The starting design is a nanobody (VHH) that sits side-on against the strands of UPF0235 protein EPO00_11490 from Chloroflexota, using its framework as well as CDR3. All structures and binding effects here are inferred by computation, and none has been measured.

Target sequence: MSRPDDRARIPVRVTPRAGRDGIDGVVDGHLRVRVAVAPIDGAANAAVERLIGEALGIPPSSVATIRGARSRSKVIVIIGISPATITARWPGLVV

Starting nanobody: EVQLVESGGGLVQAGGSLRLFCAASGFTFSDYVMAWLRQAPGKRREWVALIDDEGYPNYAKSVKDRFTISRDNAKNTVSLQMNSLKPEDTAIYFCAKFSLGLTPDLDSWGQGTQVTVSS

Co-folded model of the target and the binder:
């Protein structure tokens, strides 16, 4: 049962400077995300957060990068989403 | 016992500034990501800003360039400088900690402090 203060984590691996933004699914326990932007600072993080928010039907402001802000390997936290929702949507994530 | 105690909220006119403070205790402060969240009535709780264990900040698009998060690991405090405040910034602001691991059971947040921005 989802609670008002639920949050979920998604381990993400980013491919920067791709031809277009997109989510490629789960590989080796991580959500694979392509971003068209350069892998600098906030631009890639904002793209990842937007893509995940769109996939879950929630505002990007509920999604944040809590680890790996300057790395291709990131951990994303989502406010107001249960861990069960994430594992149902993307089976195989390391959580 | 983990405690996160927010202060510095209040009533301010649009265009004004406030500085929020969070006093943290009961955990190894330097090992955690610290963050500010906010929630307005009838809205989802949202990320405002976070600062990782290495001191790198990240901001929601709506507050970038207006708000500045900082942490003081010696004093176990995190602060949020809020400039150019807008009525849309009206919310309860919560100090939060998030573990760096994948297991969320060490995450927590405080009771919050009200920020009200009048037009």
């Amino acid at each position: 049962m989802s609670r008002p203060d639920d949050r979920a984590r998604i381990p993400v691996r980013v491919t920067p400077r791709a031809g277009r933004d997109g989510i490629d699914g789960v590989v080796d326990g991580h959500l694979r995300v392509r971003v068209a932007v350069a892998p600098i600072d906030g631009a890639a993080n904002a793209a990842v957060e937007r893509l995940i928010g769109e996939a879950l039907g929630i505002p990007p402001s509920s999604v944040a990068t809590i680890r790996g802000a300057r790395s291709r390997s990131k951990v994303i936290v989502i406010i107001g989403i249960s861990p069960a929702t994430i594992t149902a949507r993307w089976p195989g994530l390391v959580v | 016992e983990v405690q996160l105690v927010e202060s510095g909220g209040g009533l301010v006119q649009a265009g004004g500034s406030l500085r929020l403070f969070c006093a943290a205790s009961g955990f190894t402060f330097s090992d955690y990501v610290m963050a500010w969240l906010r929630q307005a009535p009838g809205k989802r709780r949202e990320w405002v800003a976070l600062i990782d264990d290495e001191g790198y900040p990240n901001y929601a698009k709506s507050v970038k360039d207006r708000f500045t998060i900082s942490r003081d690991n010696a004093k176990n405090t995190v602060s949020l400088q809020m400039n150019s405040l807008k009525p849309e910034d009206t919310a309860i602001y919560f100090c939060a900690k998030f573990s760096l691991g994948l297991t969320p059971d060490l995450d927590s947040w405080g009771q919050g402090t009200q920020v009200t921005v009048s037009s």

Numbering runs sequentially along each chain, with no antibody scheme. The binder's framework Trp47 pairs backbones with target Ser61 and lies across a hydrophobic patch that includes Ile66, Val77 and Ile79. CDR3 hydrogen-bonds through its backbone to target Arg7 and Arg9, which also form salt bridges with binder Asp107. Each round is compared with the baseline, the best design so far.

Round 1: Y56D, L100T and T103S may render the binder more potent than the starting design. In CDR2, Tyr56 rests against target Arg70, whereas Asp56 forms a salt bridge with it. In CDR3, Thr100 gives up Leu100's packing against target Arg67, and residue 103 only grazes target Arg9 either way. The charge pairing is a plausible contributor, though it is not tested alone. All three replacements enter the baseline.

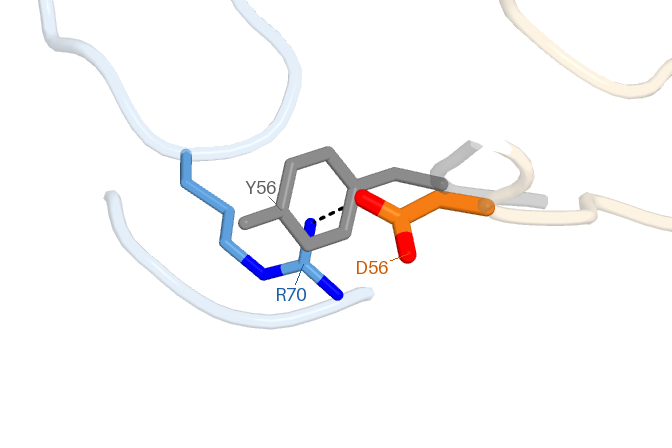
Y56D beside target Arg70, with the old side chain gray, the new one orange and the target blue. Throughout, dashed lines are the polar contacts of just the one model drawn; the description keeps to bonds found in a majority of the models.

Round 2: if D52T, S99N and P104N are engineered in, the target is predicted to find the binder a far looser partner. Binder Asp52 has no steady contact, but the backbones of Ser99 and Pro104 bond to target Arg9 and Arg7, respectively. The variant cannot be placed reliably, so a disturbed CDR3 is only a guess. The baseline stays.

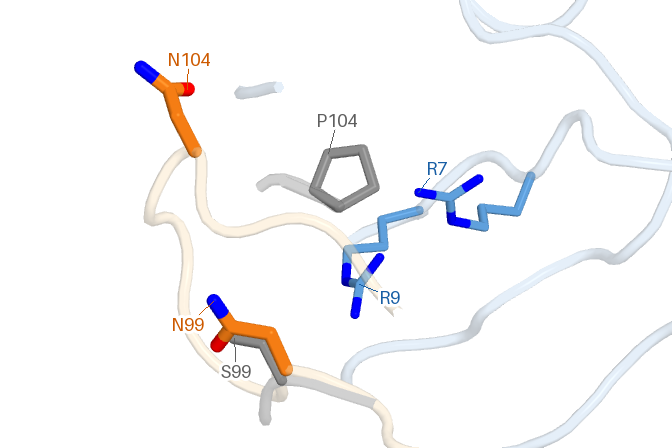
P104N and S99N laid onto the baseline pose, with target Arg7 and Arg9.

Round 3: with N58E and S99G, predicted binding weakens sharply, and neither is kept. No convincing pose emerges. Asn58 in CDR2 lies near target Glu49, which a glutamate could repel, while glycine at binder position 99 could loosen the backbone that meets target Arg9.

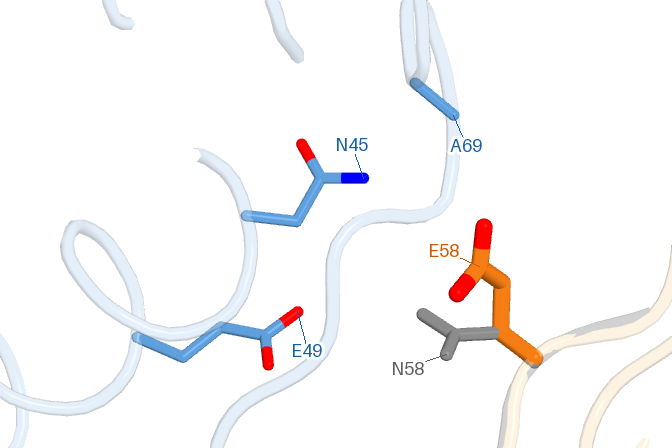
N58E laid onto the baseline pose, with target Asn45, Glu49 and Ala69.

Round 4: N58M and S103T may leave the binder much less potent, so both are dropped. The old residues only brush target Glu49 and Arg9, and the new pose is uncertain, so contacts explain little. Since Thr103 simply restores the binder's starting residue, suspicion leans toward Met58.

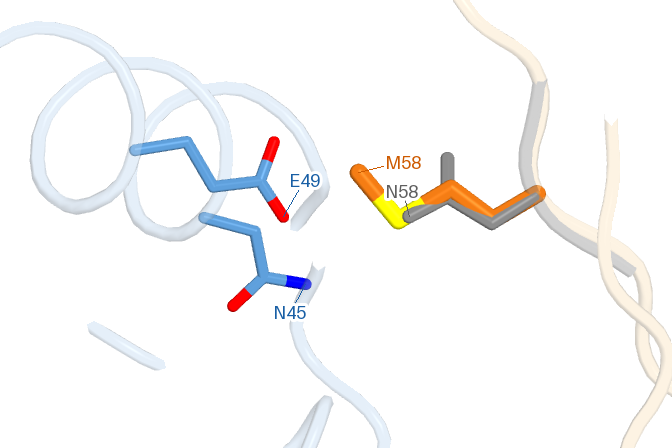
N58M laid onto the baseline pose, with target Asn45 and Glu49.

Round 5: if P57I and P104N go in, the target is expected to find a tighter partner. CDR2 position 57 makes no lasting contact before or after. Binder Asn104 keeps proline's backbone bond and packing with target Arg7, and adds hydrogen bonds to that residue's backbone and to Arg9. Elsewhere, binder Asp56 gains packing on target Ala69, while binder Arg45 loses a salt bridge to target Asp5.

The richer polar network could explain the gain, although Ile57 may also affect loop shape. Both replacements are carried forward, and P104N now looks an unlikely culprit for round 2.

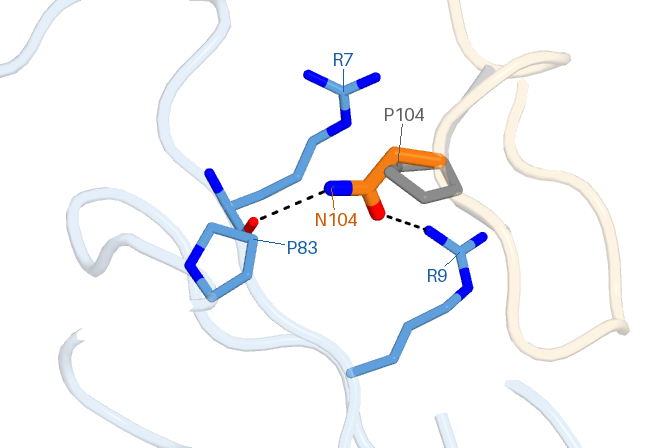
P104N with target Arg7, Arg9 and Pro83.

Round 6: with D52E, D56F and L102D, modelled binding weakens, and the baseline stands. Binder Glu52 remains peripheral, and Phe56 loses the salt bridge to target Arg70. In CDR3, Asp102 gains one to target Arg67 but abandons leucine's hydrophobic contacts with Pro11, Val75 and Val94. Binder Val33 also comes off target Ile66. The new charge pair apparently cannot cover these losses.

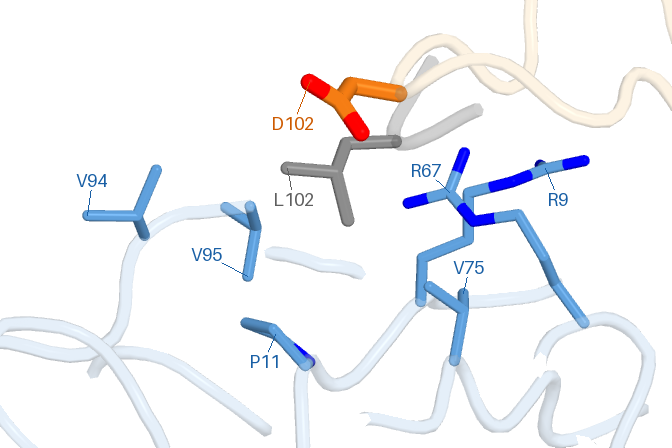
L102D with target Pro11, Arg67, Val75 and Val94 among the surrounding residues.

Round 7: D52V, N58Y and S99K may render the binder far less potent, and none is retained. The old CDR2 residues make only glancing contacts, and the variant has no dependable pose. Lysine at binder position 99 would bring positive charge near target Arg9, which is one possible cause.

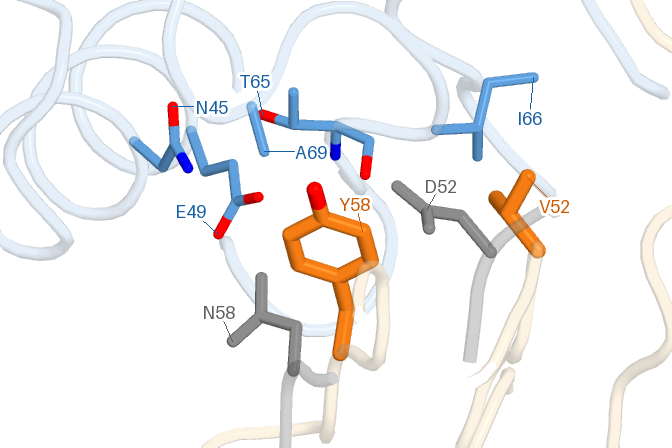
N58Y and D52V with target Asn45, Glu49, Thr65, Ile66 and Ala69.

Round 8: if F98W, T100I and D107S are built into CDR3, the predicted result is a much looser partner. Binder Trp98 extends beyond phenylalanine's contact with target Ile79 to Ala64, Ile66 and Val77, while Ile100 still leans on Arg67. Ser107 hydrogen-bonds to target Arg7 but forfeits the salt bridges to Arg7 and Arg9. Binder Trp47 also shifts, losing its hold on target Ser62. Lost charge and a disturbed framework may outweigh the extra packing. The baseline is unchanged.

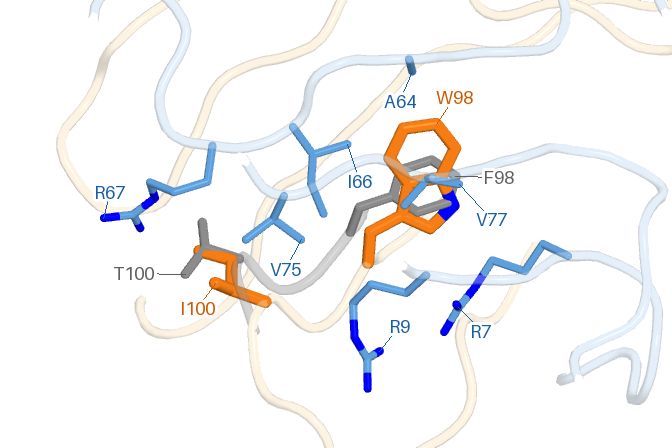
F98W and T100I with nearby target residues, including Ala64, Ile66, Arg67 and Val77.

Round 9: with F98Q, T100Y and L102W, computed binding falls steeply, and the set is discarded. The old side chains rest on target Ile79, Arg67 and the Val75 patch, respectively. With no trustworthy new pose, one can only suspect that glutamine is too polar or the aromatics too bulky.

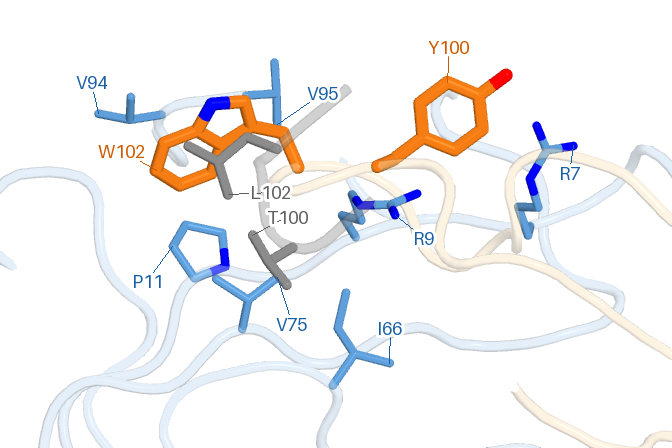
L102W and T100Y laid onto the baseline pose, with target residues including Pro11, Ile66, Val75 and Val94.

Round 10: S99F and D107L may make the binder far less potent, so the baseline holds. The model settles on no clear arrangement. Leucine cannot reproduce binder Asp107's salt bridges to target Arg7 and Arg9, and phenylalanine might crowd the backbone bond to Arg9.

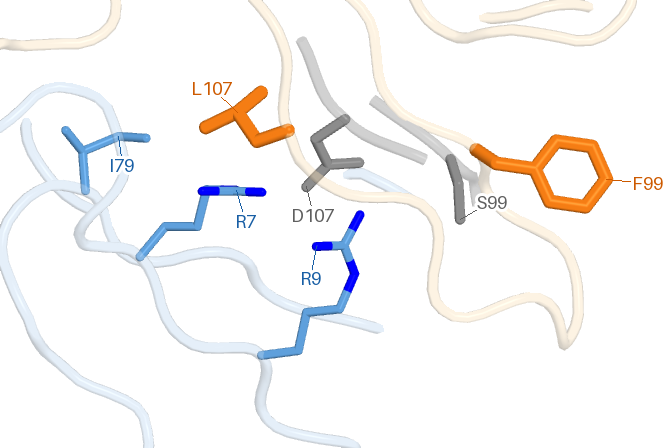
D107L and S99F laid onto the baseline pose, with target Arg7, Arg9 and Ile79.

Round 11: if D52L, F98Y and T100Q are introduced, the target is predicted to find a far looser partner, and none is adopted. Binder Phe98 and Thr100 sit against target Ile79 and Arg67, while Asp52 is marginal. Tyrosine's hydroxyl might suit that hydrophobic spot poorly, but the variant's placement is too uncertain to say.

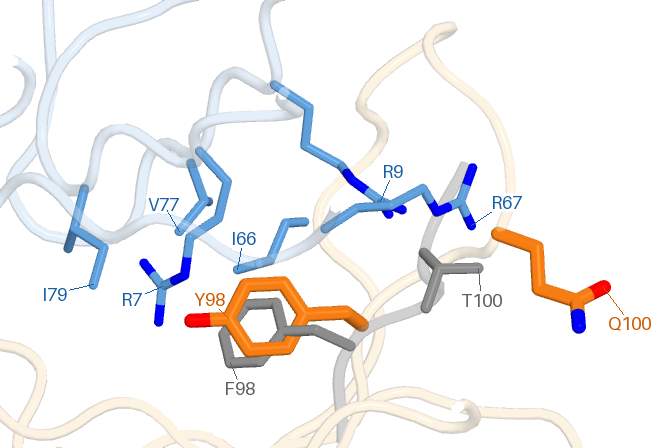
F98Y and T100Q with target residues including Ile66, Arg67, Val77 and Ile79.

Round 12: with D56Q, S103V and N104Y, binding is expected to weaken, leaving the baseline in place. Neutral Gln56 loses the salt bridge to target Arg70, and binder Val103 still only skims Arg9. Tyr104 reaches target Pro83 but lacks asparagine's additional hydrogen bonds. Binder Val33 and Leu102 also lose packing on target Ile66 and Pro11. Trading polar contacts for bulk seems unfavorable here.

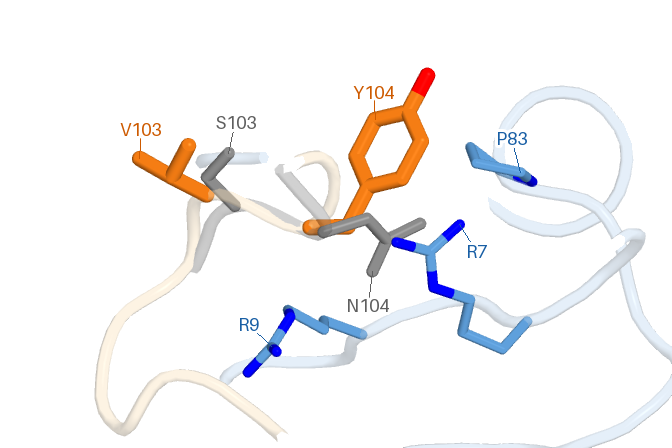
N104Y and S103V with target Arg7, Arg9 and Pro83.

Round 13: D56K, F98Y and S103W may render the binder much less potent, and all are set aside. There is no reliable pose to inspect. Lysine would face target Arg70 with a like charge, tyrosine again adds a hydroxyl near Ile79, and tryptophan greatly enlarges a residue beside Arg9. Any of these could contribute.

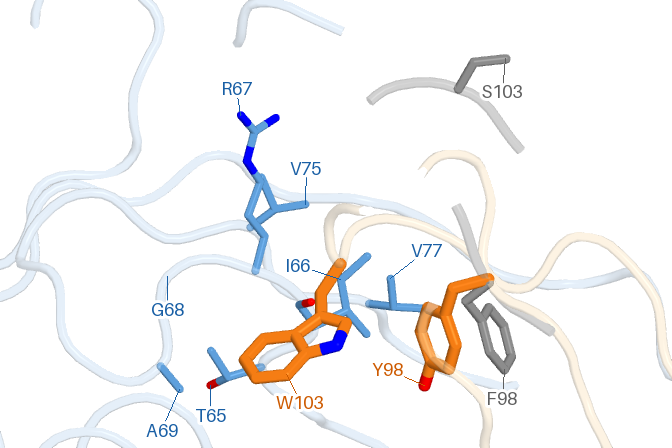
S103W and F98Y laid onto the baseline pose, with target residues including Ile66, Arg67, Val75 and Val77.

Round 14: if D52T, N58S and L106G are engineered in, the target is predicted to find a tighter partner. Binder Thr52 just brushes target Ile66, Ser58 drops a faint contact with Glu49, and CDR3 position 106 has no steady contact either way. These contacts do not explain the gain. Binder Ser99 does add a hydrogen bond to target Arg9, so the loops may settle differently. All three replacements join the baseline, leaving S99N as the main suspect in round 2.

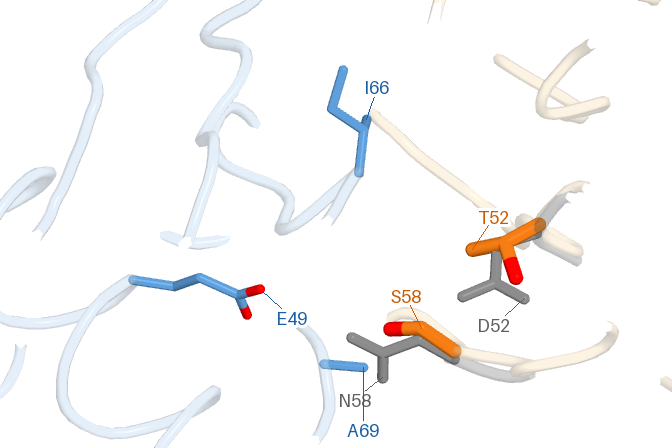
D52T and N58S with target Glu49, Ile66 and Ala69.

Round 15: with F98G and L102S, predicted binding weakens greatly, and both are rejected. Binder Phe98 covers target Val77 and Ile79, while Leu102 covers Pro11, Val75 and Val94. The variant finds no secure pose, plausibly because both hydrophobic anchors are gone.

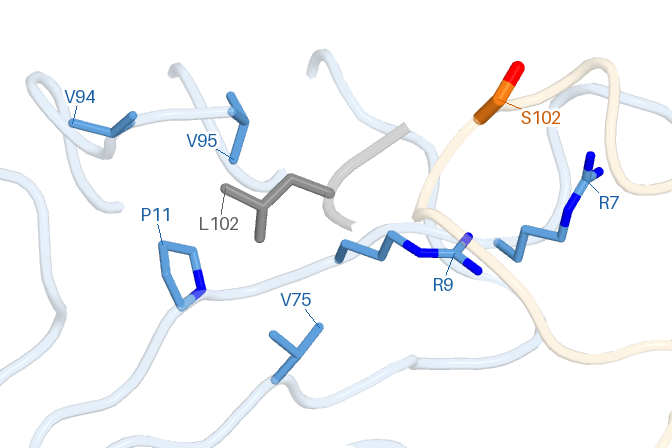
L102S laid onto the baseline pose, with target residues including Pro11, Val75 and Val94.

Round 16: D56Y and N104S may leave the binder about equally potent, so the baseline stays. Binder Tyr56 swaps the salt bridge with target Arg70 for a hydrogen bond to Asn45, still resting on Ala69. Ser104 keeps the backbone bond to target Arg7 and a hydrogen bond to Arg9. Binder Trp47, Ser99 and Thr100 lose some contact, apparently at little net cost. The Arg70 salt bridge therefore looks replaceable.

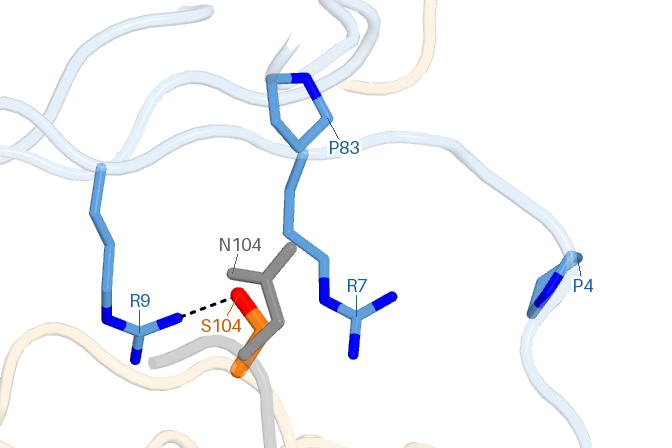
N104S with target Pro4, Arg7, Arg9 and Pro83.

The best design overall comes from round 14 and is predicted to bind far better than the start, with a confidently modelled interface. It carries D52T, Y56D, P57I, N58S, L100T, T103S, P104N and L106G.

Its sequence: EVQLVESGGGLVQAGGSLRLFCAASGFTFSDYVMAWLRQAPGKRREWVALITDEGDISYAKSVKDRFTISRDNAKNTVSLQMNSLKPEDTAIYFCAKFSTGLSNDGDSWGQGTQVTVSS

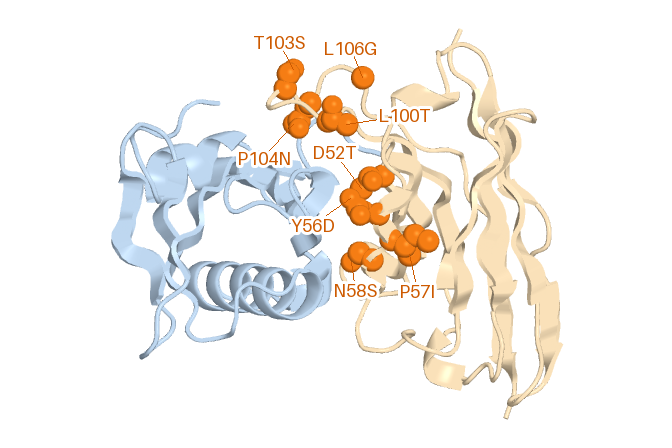
The whole final complex, with the target pale blue, the binder pale orange and side chains that differ from the start as orange spheres.

The predictions favor a binder that covers this target's hydrophobic patches and offers polar partners to its arginines. Binder framework residues 44 to 47, never varied here, hold the region around target Ser61 and Ile79. CDR3 fares best with Phe98 against target Val77 and Ile79, and Leu102 against Pro11, Val75 and Val94.

Around target Arg7 and Arg9, the favored binder residues are Ser99, an acidic Asp107 and a small hydrogen-bonding side chain at 104, asparagine or perhaps serine. In CDR2, position 56 accepts aspartate or tyrosine, each making a polar contact, and small polar residues suit 52 and 58.

Because the replacements come in groups, individual blame remains an inference. Still, the predictions argue against replacing binder Phe98, Ser99 or Leu102, neutralizing Asp107, enlarging residue 58, or placing lysine near the target's arginines.